# Design review: an antibody Fv against a Bradyrhizobium oxidoreductase domain

The target is the FAD-binding oxidoreductase/transferase type 4 C-terminal domain-containing protein from Bradyrhizobium.

Target sequence: MALRIFPAPRQRQVTLCALRSFAHVSSFLGMARQHLGGELTAFEAMWNEYYRLTVERVNGVVAPLPTHYPFYVLLDASGNKADRLHADLEKLLKTALGENIILDATLSTSEASAGAMWRIRDCTRELGRTFPYTSRIGFDVSLPVDRMDEYAKTIGARIKAIDARAFTIVCGARR

Starting VH and VL, each numbered sequentially: VH: QVQLKQSGPGLVQPSQSLSITCTVSGFPLPEYKFHWVRQSPGKGLEWLGVIYSKGLTLYNTPFTSRLSINKDNSKSQVFFKMNSLQSNDTAIYYCARDVPSSDYAFDYWGQGTLVTVSA VL: DILLTQSPVILSVSPGERVSFSCRASQSISNYLHWYQQRTNGSPRLLIKYASTSADGIPSRFSGSGSGTDFTLSINSVESEDIADYYCQQEGIMPLTFGAGTKLELK

Folding the sequences together gives this model.
Amino acid sequence: MALRIFPAPRQRQVTLCALRSFAHVSSFLGMARQHLGGELTAFEAMWNEYYRLTVERVNGVVAPLPTHYPFYVLLDASGNKADRLHADLEKLLKTALGENIILDATLSTSEASAGAMWRIRDCTRELGRTFPYTSRIGFDVSLPVDRMDEYAKTIGARIKAIDARAFTIVCGARR
Amino acid sequence: QVQLKQSGPGLVQPSQSLSITCTVSGFPLPEYKFHWVRQSPGKGLEWLGVIYSKGLTLYNTPFTSRLSINKDNSKSQVFFKMNSLQSNDTAIYYCARDVPSSDYAFDYWGQGTLVTVSA
Amino acid sequence: DILLTQSPVILSVSPGERVSFSCRASQSISNYLHWYQQRTNGSPRLLIKYASTSADGIPSRFSGSGSGTDFTLSINSVESEDIADYYCQQEGIMPLTFGAGTKLELK
């Protein structure tokens, strides 16, 4: 008799958080690593201009949080048990809110809502198409976390000096 | 026109529960955070807690065990419930909206609900 | 919790005078301080946010200054409609806290 055993599907939950500054984004990453450990599968920072313009310009995008916060973090977590994963994630968010590390947050309630949150992060190509035809330049850089905000501000300012309509999209992923 | 209208005054017996409804108009409730603040002669203005734009809550530590804030976006209502009231809970209770620009400043307040806990 | 100490408890001034309200925080809160006016039987009204930025619709006679631990609200020429209690509130560190208030009276 041969028995085939399939591993249980990993459970996933996504949260979108709003933050006051990039220093708070860095602090939140440290807190997320501490609370979630191996459950943490993605940590994606978005500057206001990217998040807001994606919601305003890309057809079919609905904002999971209001568009007026300075920074947003999309956090993806995975684990073997959905109730444990949800409890861990909710505890992280309540702690971050209570320590004034994050300003607002929302949790996915389904795979569809998780996908909707990820769609905002994954709209870089679609958002680019909403700007004048010839106005995109992309760079991949690797920087220490504590230098990312200064680099993003410096590059953004230099690009805007060339063309005031330009904006800079900066995404930081942690695996 | 932004308005926050609270349910009327209350007389509450000791150890009973308090419930207040804040009905909002002139703005979309899910886009804002909502706070509850009370005002008493003994302690002045005291922040009680917040419900975030998508339903997460945070309560001031002394109230964590007896405070519940909820909302119903379809009715444009925010609900406040506090259990086990004592005489020092006598106060005017306010709902307040924070400013949309990432502040914890309160740009619109309800008219207040006077709650008296009898001796 | 951050203690906000307002002084004096009562200010008595004549119409047209300049008046200043003091708020002192128990530790640094940067510029994360807001000011409110509350008239008799009214709800609080936001005047100043982030120590020095006027809220929408606030008369120019109201101004705020300070950072760190020491903050000031000023009215450069007091009018009779300014009779109220004035409160500071901080958002630098949770929980949000308020000062005990300063009452403004006219002579």

All structures and outcomes here come from a prediction model rather than measurement, and real binding may differ.

1. The mutant with P to R at VH position 100, in CDR-H3, should bind the target far less avidly than the starting design. VH P100 rests against target H68 and hydrogen bonds to it through the backbone. With arginine, the model cannot place the antibody reliably. A long, charged side chain may fit this spot poorly, and losing the proline may also loosen the loop.

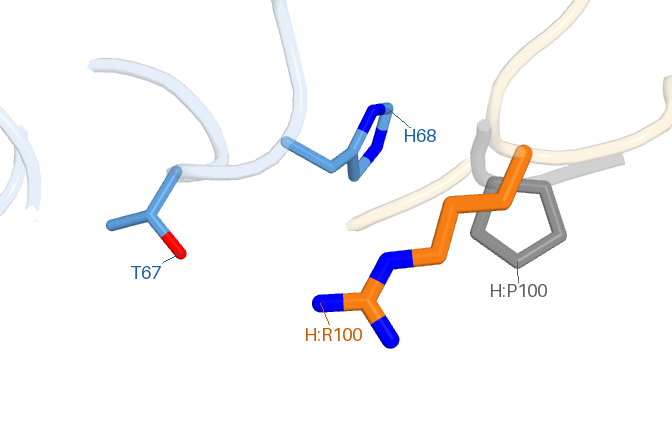
P to R at VH position 100 beside target T67 and H68, with the old side chain gray, the new one orange and target residues blue. Only one of the repeated predictions is pictured each time, with dashes for its possible hydrogen bonds; a bond that most other predictions lack is treated as absent in the text.

2. Changing Y to R at VH position 52, in CDR-H2, leaves the predicted hold on the target far looser than in the starting design. The tyrosine lies across target L97, L103 and D104, where a helix meets a strand. The mutant has no dependable binding mode. Although D104 offers an opposite charge, the two leucines probably suit an aromatic ring better than an arginine.

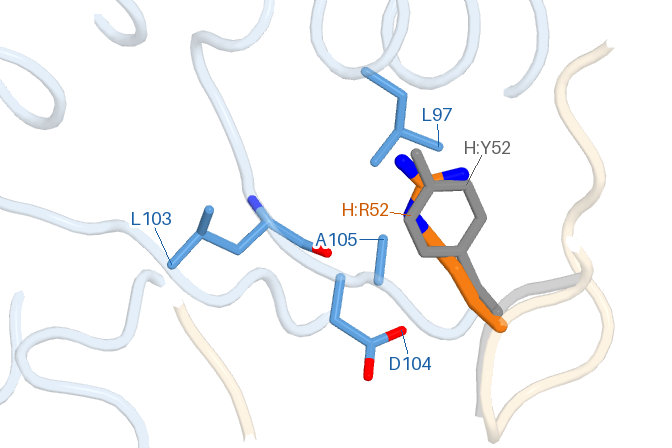
Y to R at VH position 52, overlaid on the earlier pose, with target L97, L103, D104 and A105.

3. Our model suggests that changing Y to F at both VH positions 52 and 104 severely hinders recognition of the target. VH Y52 covers the leucine patch, while VH Y104 in CDR-H3 only grazes target R20, N100, I102 and L103. Each change removes just a hydroxyl, yet the pose becomes uncertain, and this mutant cannot show which loss matters.

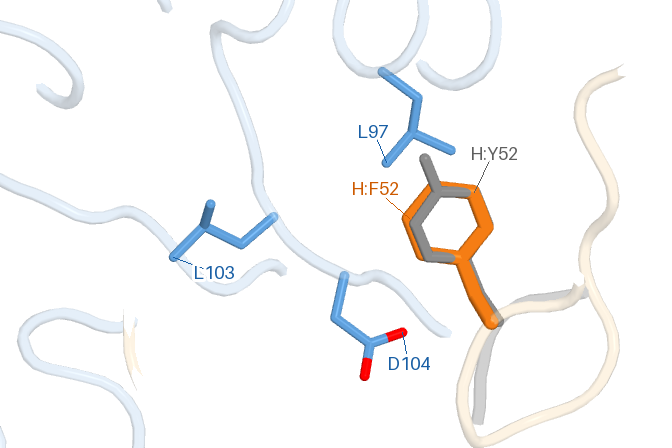
Y to F at VH position 52, with target L97, L103 and D104.

4. The mutant with T to P at VH position 57 and S to D at VH position 102 should bind much less avidly than the starting design. VH T57 makes a backbone hydrogen bond to target K94, and VH S102 sits loosely near target R20, P70 and L103. No reliable complex emerges. Proline could distort the CDR-H2 backbone, or aspartate could bring charge too near nonpolar residues.

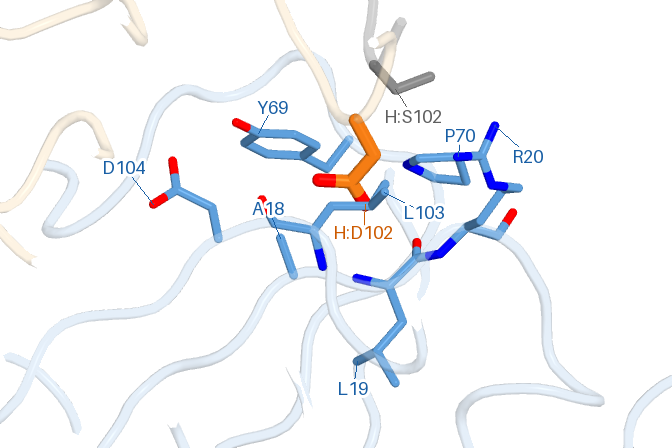
S to D at VH position 102, overlaid on the earlier pose, with nearby target residues including R20, P70 and L103.

5. Changing P to L at VH position 100 leaves the modelled hold far looser than in the starting design. The proline's contact with target H68 gives way to an uncertain pose. Leucine is uncharged, so nonpolar character alone seems insufficient here, and shape or backbone preference may matter.

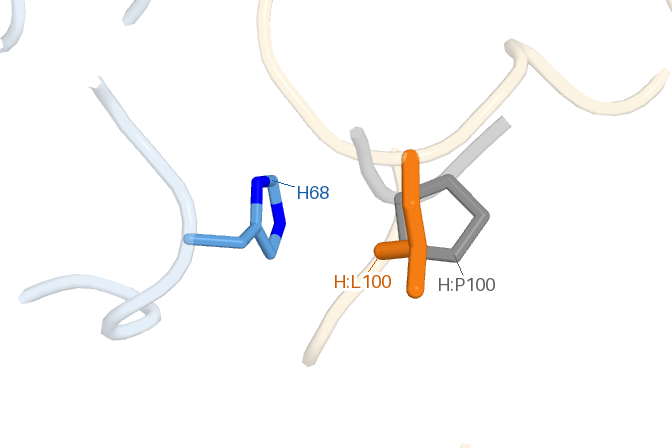
P to L at VH position 100, beside target H68.

6. Our model suggests that changing E to Q at VL position 91, in CDR-L3, enhances recognition, and this mutant becomes the best design so far. Glutamine keeps the backbone hydrogen bond to target N100 but gives up the salt bridge with target R20. The bond from VH T57 to target K94 and the contact of VL M94 with target N100 also disappear. These losses do not explain the gain, though a neutral amide may be cheaper to bury than a carboxylate.

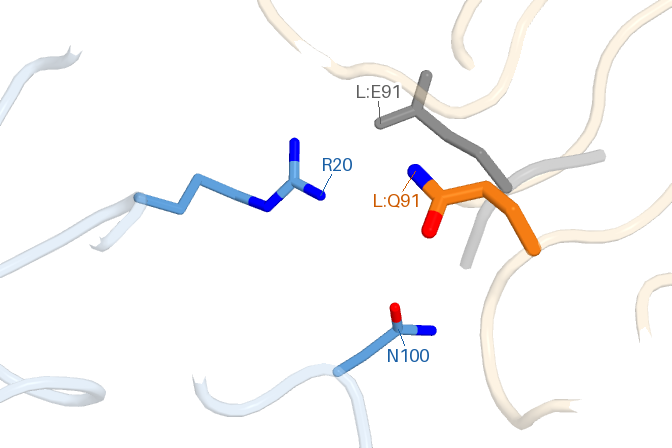
E to Q at VL position 91, with target R20 and N100.

7. The mutant with Y to F at VH position 104 should bind far less avidly than the best design so far. The tyrosine brushes target L97, N100, I102 and L103, whereas phenylalanine settles against N100. The contacts offer no clear reason for the drop, but this change could account for much of the loss in mutant 3.

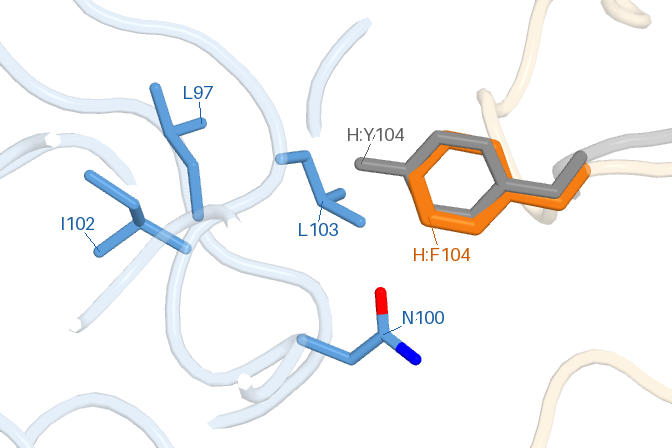
Y to F at VH position 104, with target L97, N100, I102 and L103.

8. Changing S to T at VH position 53 and S to P at VH position 101 leaves the predicted hold tighter, giving a new best design so far. Threonine keeps the contact with target P66 and the hydrogen bond to target D104, and also packs against D104, plausibly thanks to its extra methyl. Position 101 trades a faint contact with target L103 for faint ones with H68 and Y69, and the proline may stiffen CDR-H3. VH E31 now reaches target P66, while VH P100 loses its backbone bond to target H68. Both changes carry forward, their shares of the gain unknown.

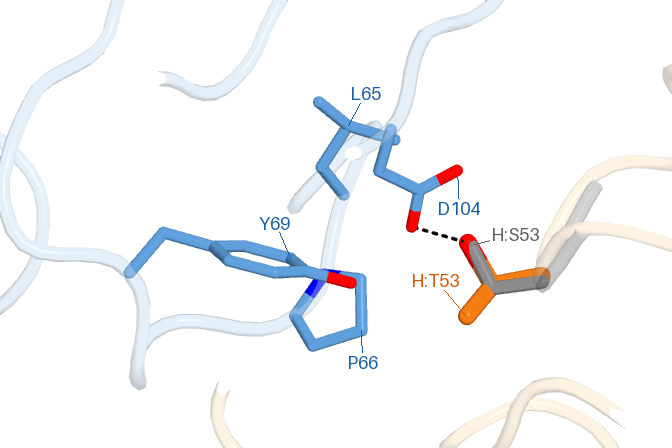
S to T at VH position 53, with target L65, P66, Y69 and D104.

9. Our model suggests that changing E to T at VH position 31 and Y to F at VH position 52 hinders recognition relative to the best design so far. Position 31, in CDR-H1, still meets target P66, and phenylalanine covers target L97, L103 and D104 as tyrosine does. The unchanged contacts leave open whether the lost charge or the lost hydroxyl is responsible.

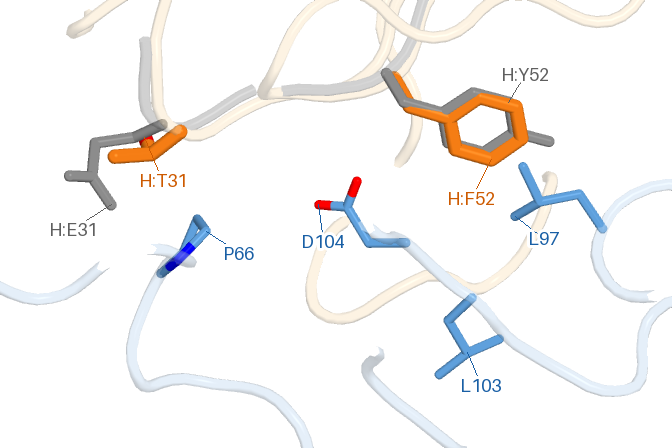
E to T at VH position 31 and Y to F at VH position 52, with target P66, L97, L103 and D104.

10. The mutant with I to R at VL position 93 should bind about as well as the best design so far, and is not kept. Isoleucine only skims target N100, and arginine finds no lasting partner. This CDR-L3 side chain probably lies at the rim, where a charge can stay in solvent.

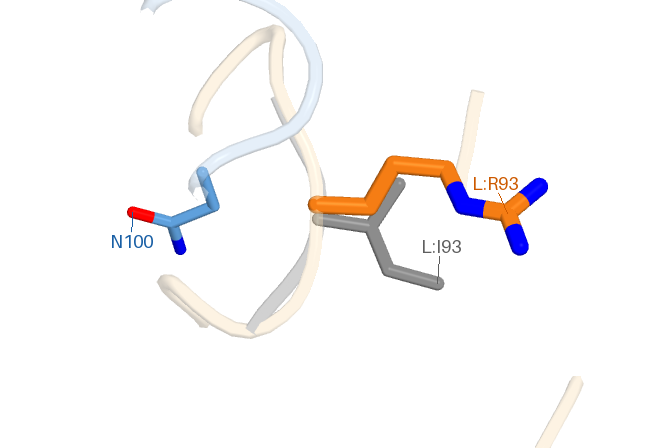
I to R at VL position 93, near target N100.

11. Changing P to A at VH position 100 and Q to E at VL position 91 leaves the predicted hold much looser than in the best design so far. Alanine loses the contact with target H68, while glutamate restores the salt bridge to target R20. VH L58 gains target L97, but VH E31 leaves target P66, and hydrogen bonds vanish from VH K33 to the target L103 backbone and from VL Y50 to target R20. Both changes may contribute, since one shrinks a contacting side chain and the other reverses an earlier gain.

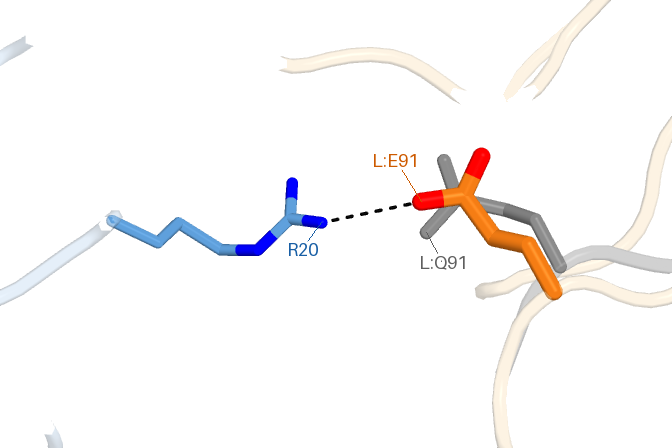
Q to E at VL position 91, beside target R20.

12. Our model suggests that changing T to R at VH position 53 and Y to W at VH position 104 strongly hinders recognition relative to the best design so far. Threonine fits between target P66 and D104, and tyrosine lies lightly against target R20, N100 and L103. The mutant cannot be placed with confidence. Both replacements are larger, so crowding at either site is plausible.

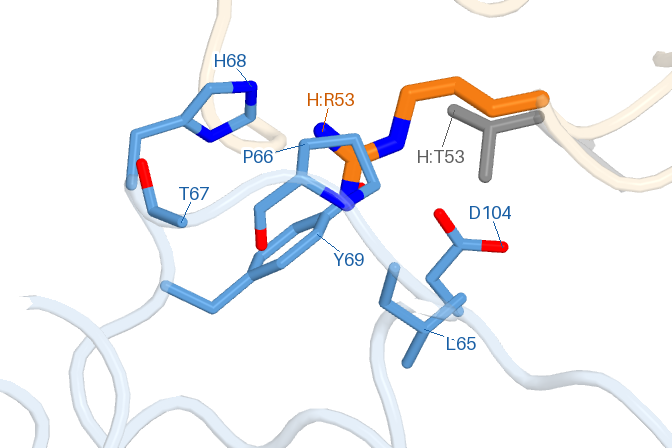
T to R at VH position 53, overlaid on the earlier pose, with target L65 to Y69 and D104.

13. The mutant with P to I at VH position 100 and Y to D at VH position 104 should bind much as the best design so far does, and is not kept. Isoleucine preserves the contact with target H68, while aspartate makes no persistent contact. VH L58 gains target L97, and VL M94 forms a backbone-to-backbone hydrogen bond with target G98. Neither proline nor tyrosine is therefore indispensable, at least in this pairing. Isoleucine's branching near the backbone may restrain the loop in a way leucine does not, though the two changes could also offset each other.

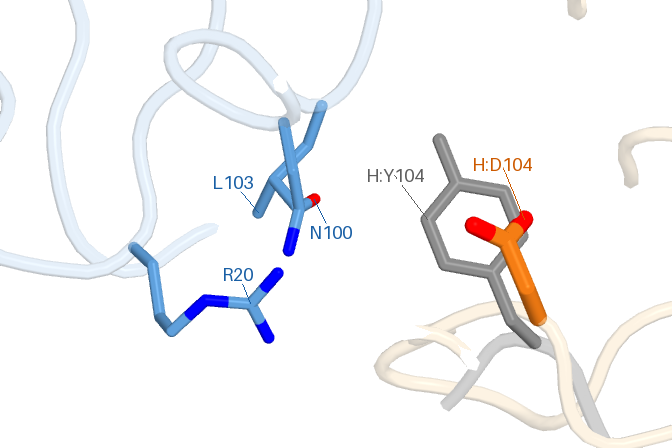
Y to D at VH position 104, with target R20, N100 and L103.

14. Changing Y to P at VL position 32, in CDR-L1, leaves the modelled hold tighter, and this becomes the best design so far. The tyrosine by now only grazes target R20, and proline has no stable contact. VH T57 regains its backbone bond to target K94. The benefit appears indirect, perhaps because removing the ring lets the Fv settle differently.

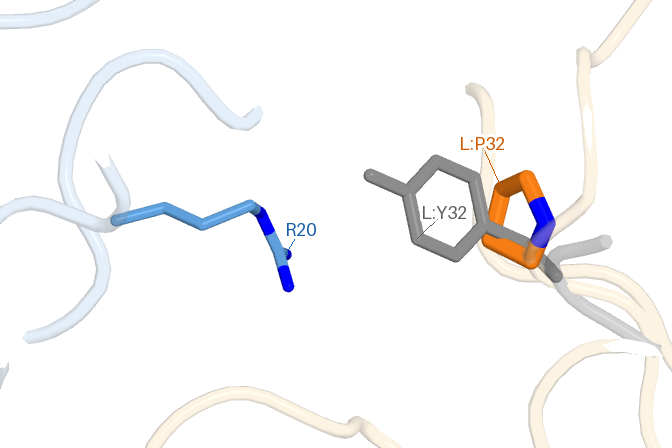
Y to P at VL position 32, near target R20.

15. Our model suggests that changing K to N at VH position 33 and K to R at VH position 54 enhances recognition over the best design so far, and both changes are kept. Asparagine gives up lysine's hydrogen bond to the target L103 backbone and sits lightly near Y69, L103 and D104. Arginine retains contact with target L65 and T106 and adds a hydrogen bond to the P64 backbone, a natural partner for its guanidinium group. VH L56, L58 and P101 gain contacts with target L97, G98 and P70 respectively, while VH T53 loses a backbone bond to target D104. The added contacts may explain the gain, but neither change is tested alone.

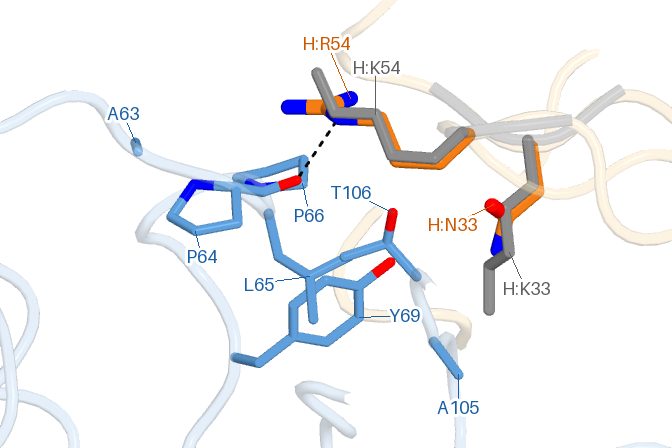
K to N at VH position 33 and K to R at VH position 54, with target residues including P64, L65, Y69 and T106.

Mutant 15 is the best design overall, with a confidently modelled interface and far better predicted binding than the start. It carries VH N33, T53, R54 and P101, and VL P32 and Q91.

Final sequences: VH: QVQLKQSGPGLVQPSQSLSITCTVSGFPLPEYNFHWVRQSPGKGLEWLGVIYTRGLTLYNTPFTSRLSINKDNSKSQVFFKMNSLQSNDTAIYYCARDVPPSDYAFDYWGQGTLVTVSA VL: DILLTQSPVILSVSPGERVSFSCRASQSISNPLHWYQQRTNGSPRLLIKYASTSADGIPSRFSGSGSGTDFTLSINSVESEDIADYYCQQQGIMPLTFGAGTKLELK

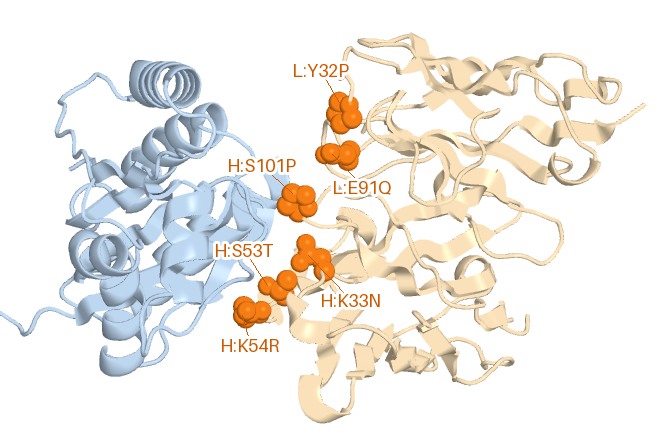
The final complex, with the target pale blue, the binder pale orange and side chains that differ from the start as orange spheres.

The predictions favor a CDR-H2 that covers the target's helix and strand around L97 and L103 to T106, with aromatic VH Y52 and nonpolar VH L56 and L58. The best design has a small hydroxyl side chain at VH 53 for target D104, and arginine at VH 54 for the P64 backbone. Target H68, Y69 and P70 meet the compact prolines at VH 100 and 101, with isoleucine tolerated at 100 in one pairing. Target R20 takes polar partners in VH S102, VH D103 and VL Y50, while VL 91 does better as a neutral glutamine bonding to target N100. Proline is preferred to tyrosine at VL 32, and VL 93 tolerates a charge.

The predictions disfavor arginine at VH 52, arginine or leucine at VH 100, phenylalanine at VH 104 and glutamate at VL 91, despite its salt bridge. Changes that lose only in pairs, such as phenylalanine at VH 52, arginine at VH 53 and proline at VH 57, remain suspect but unproven.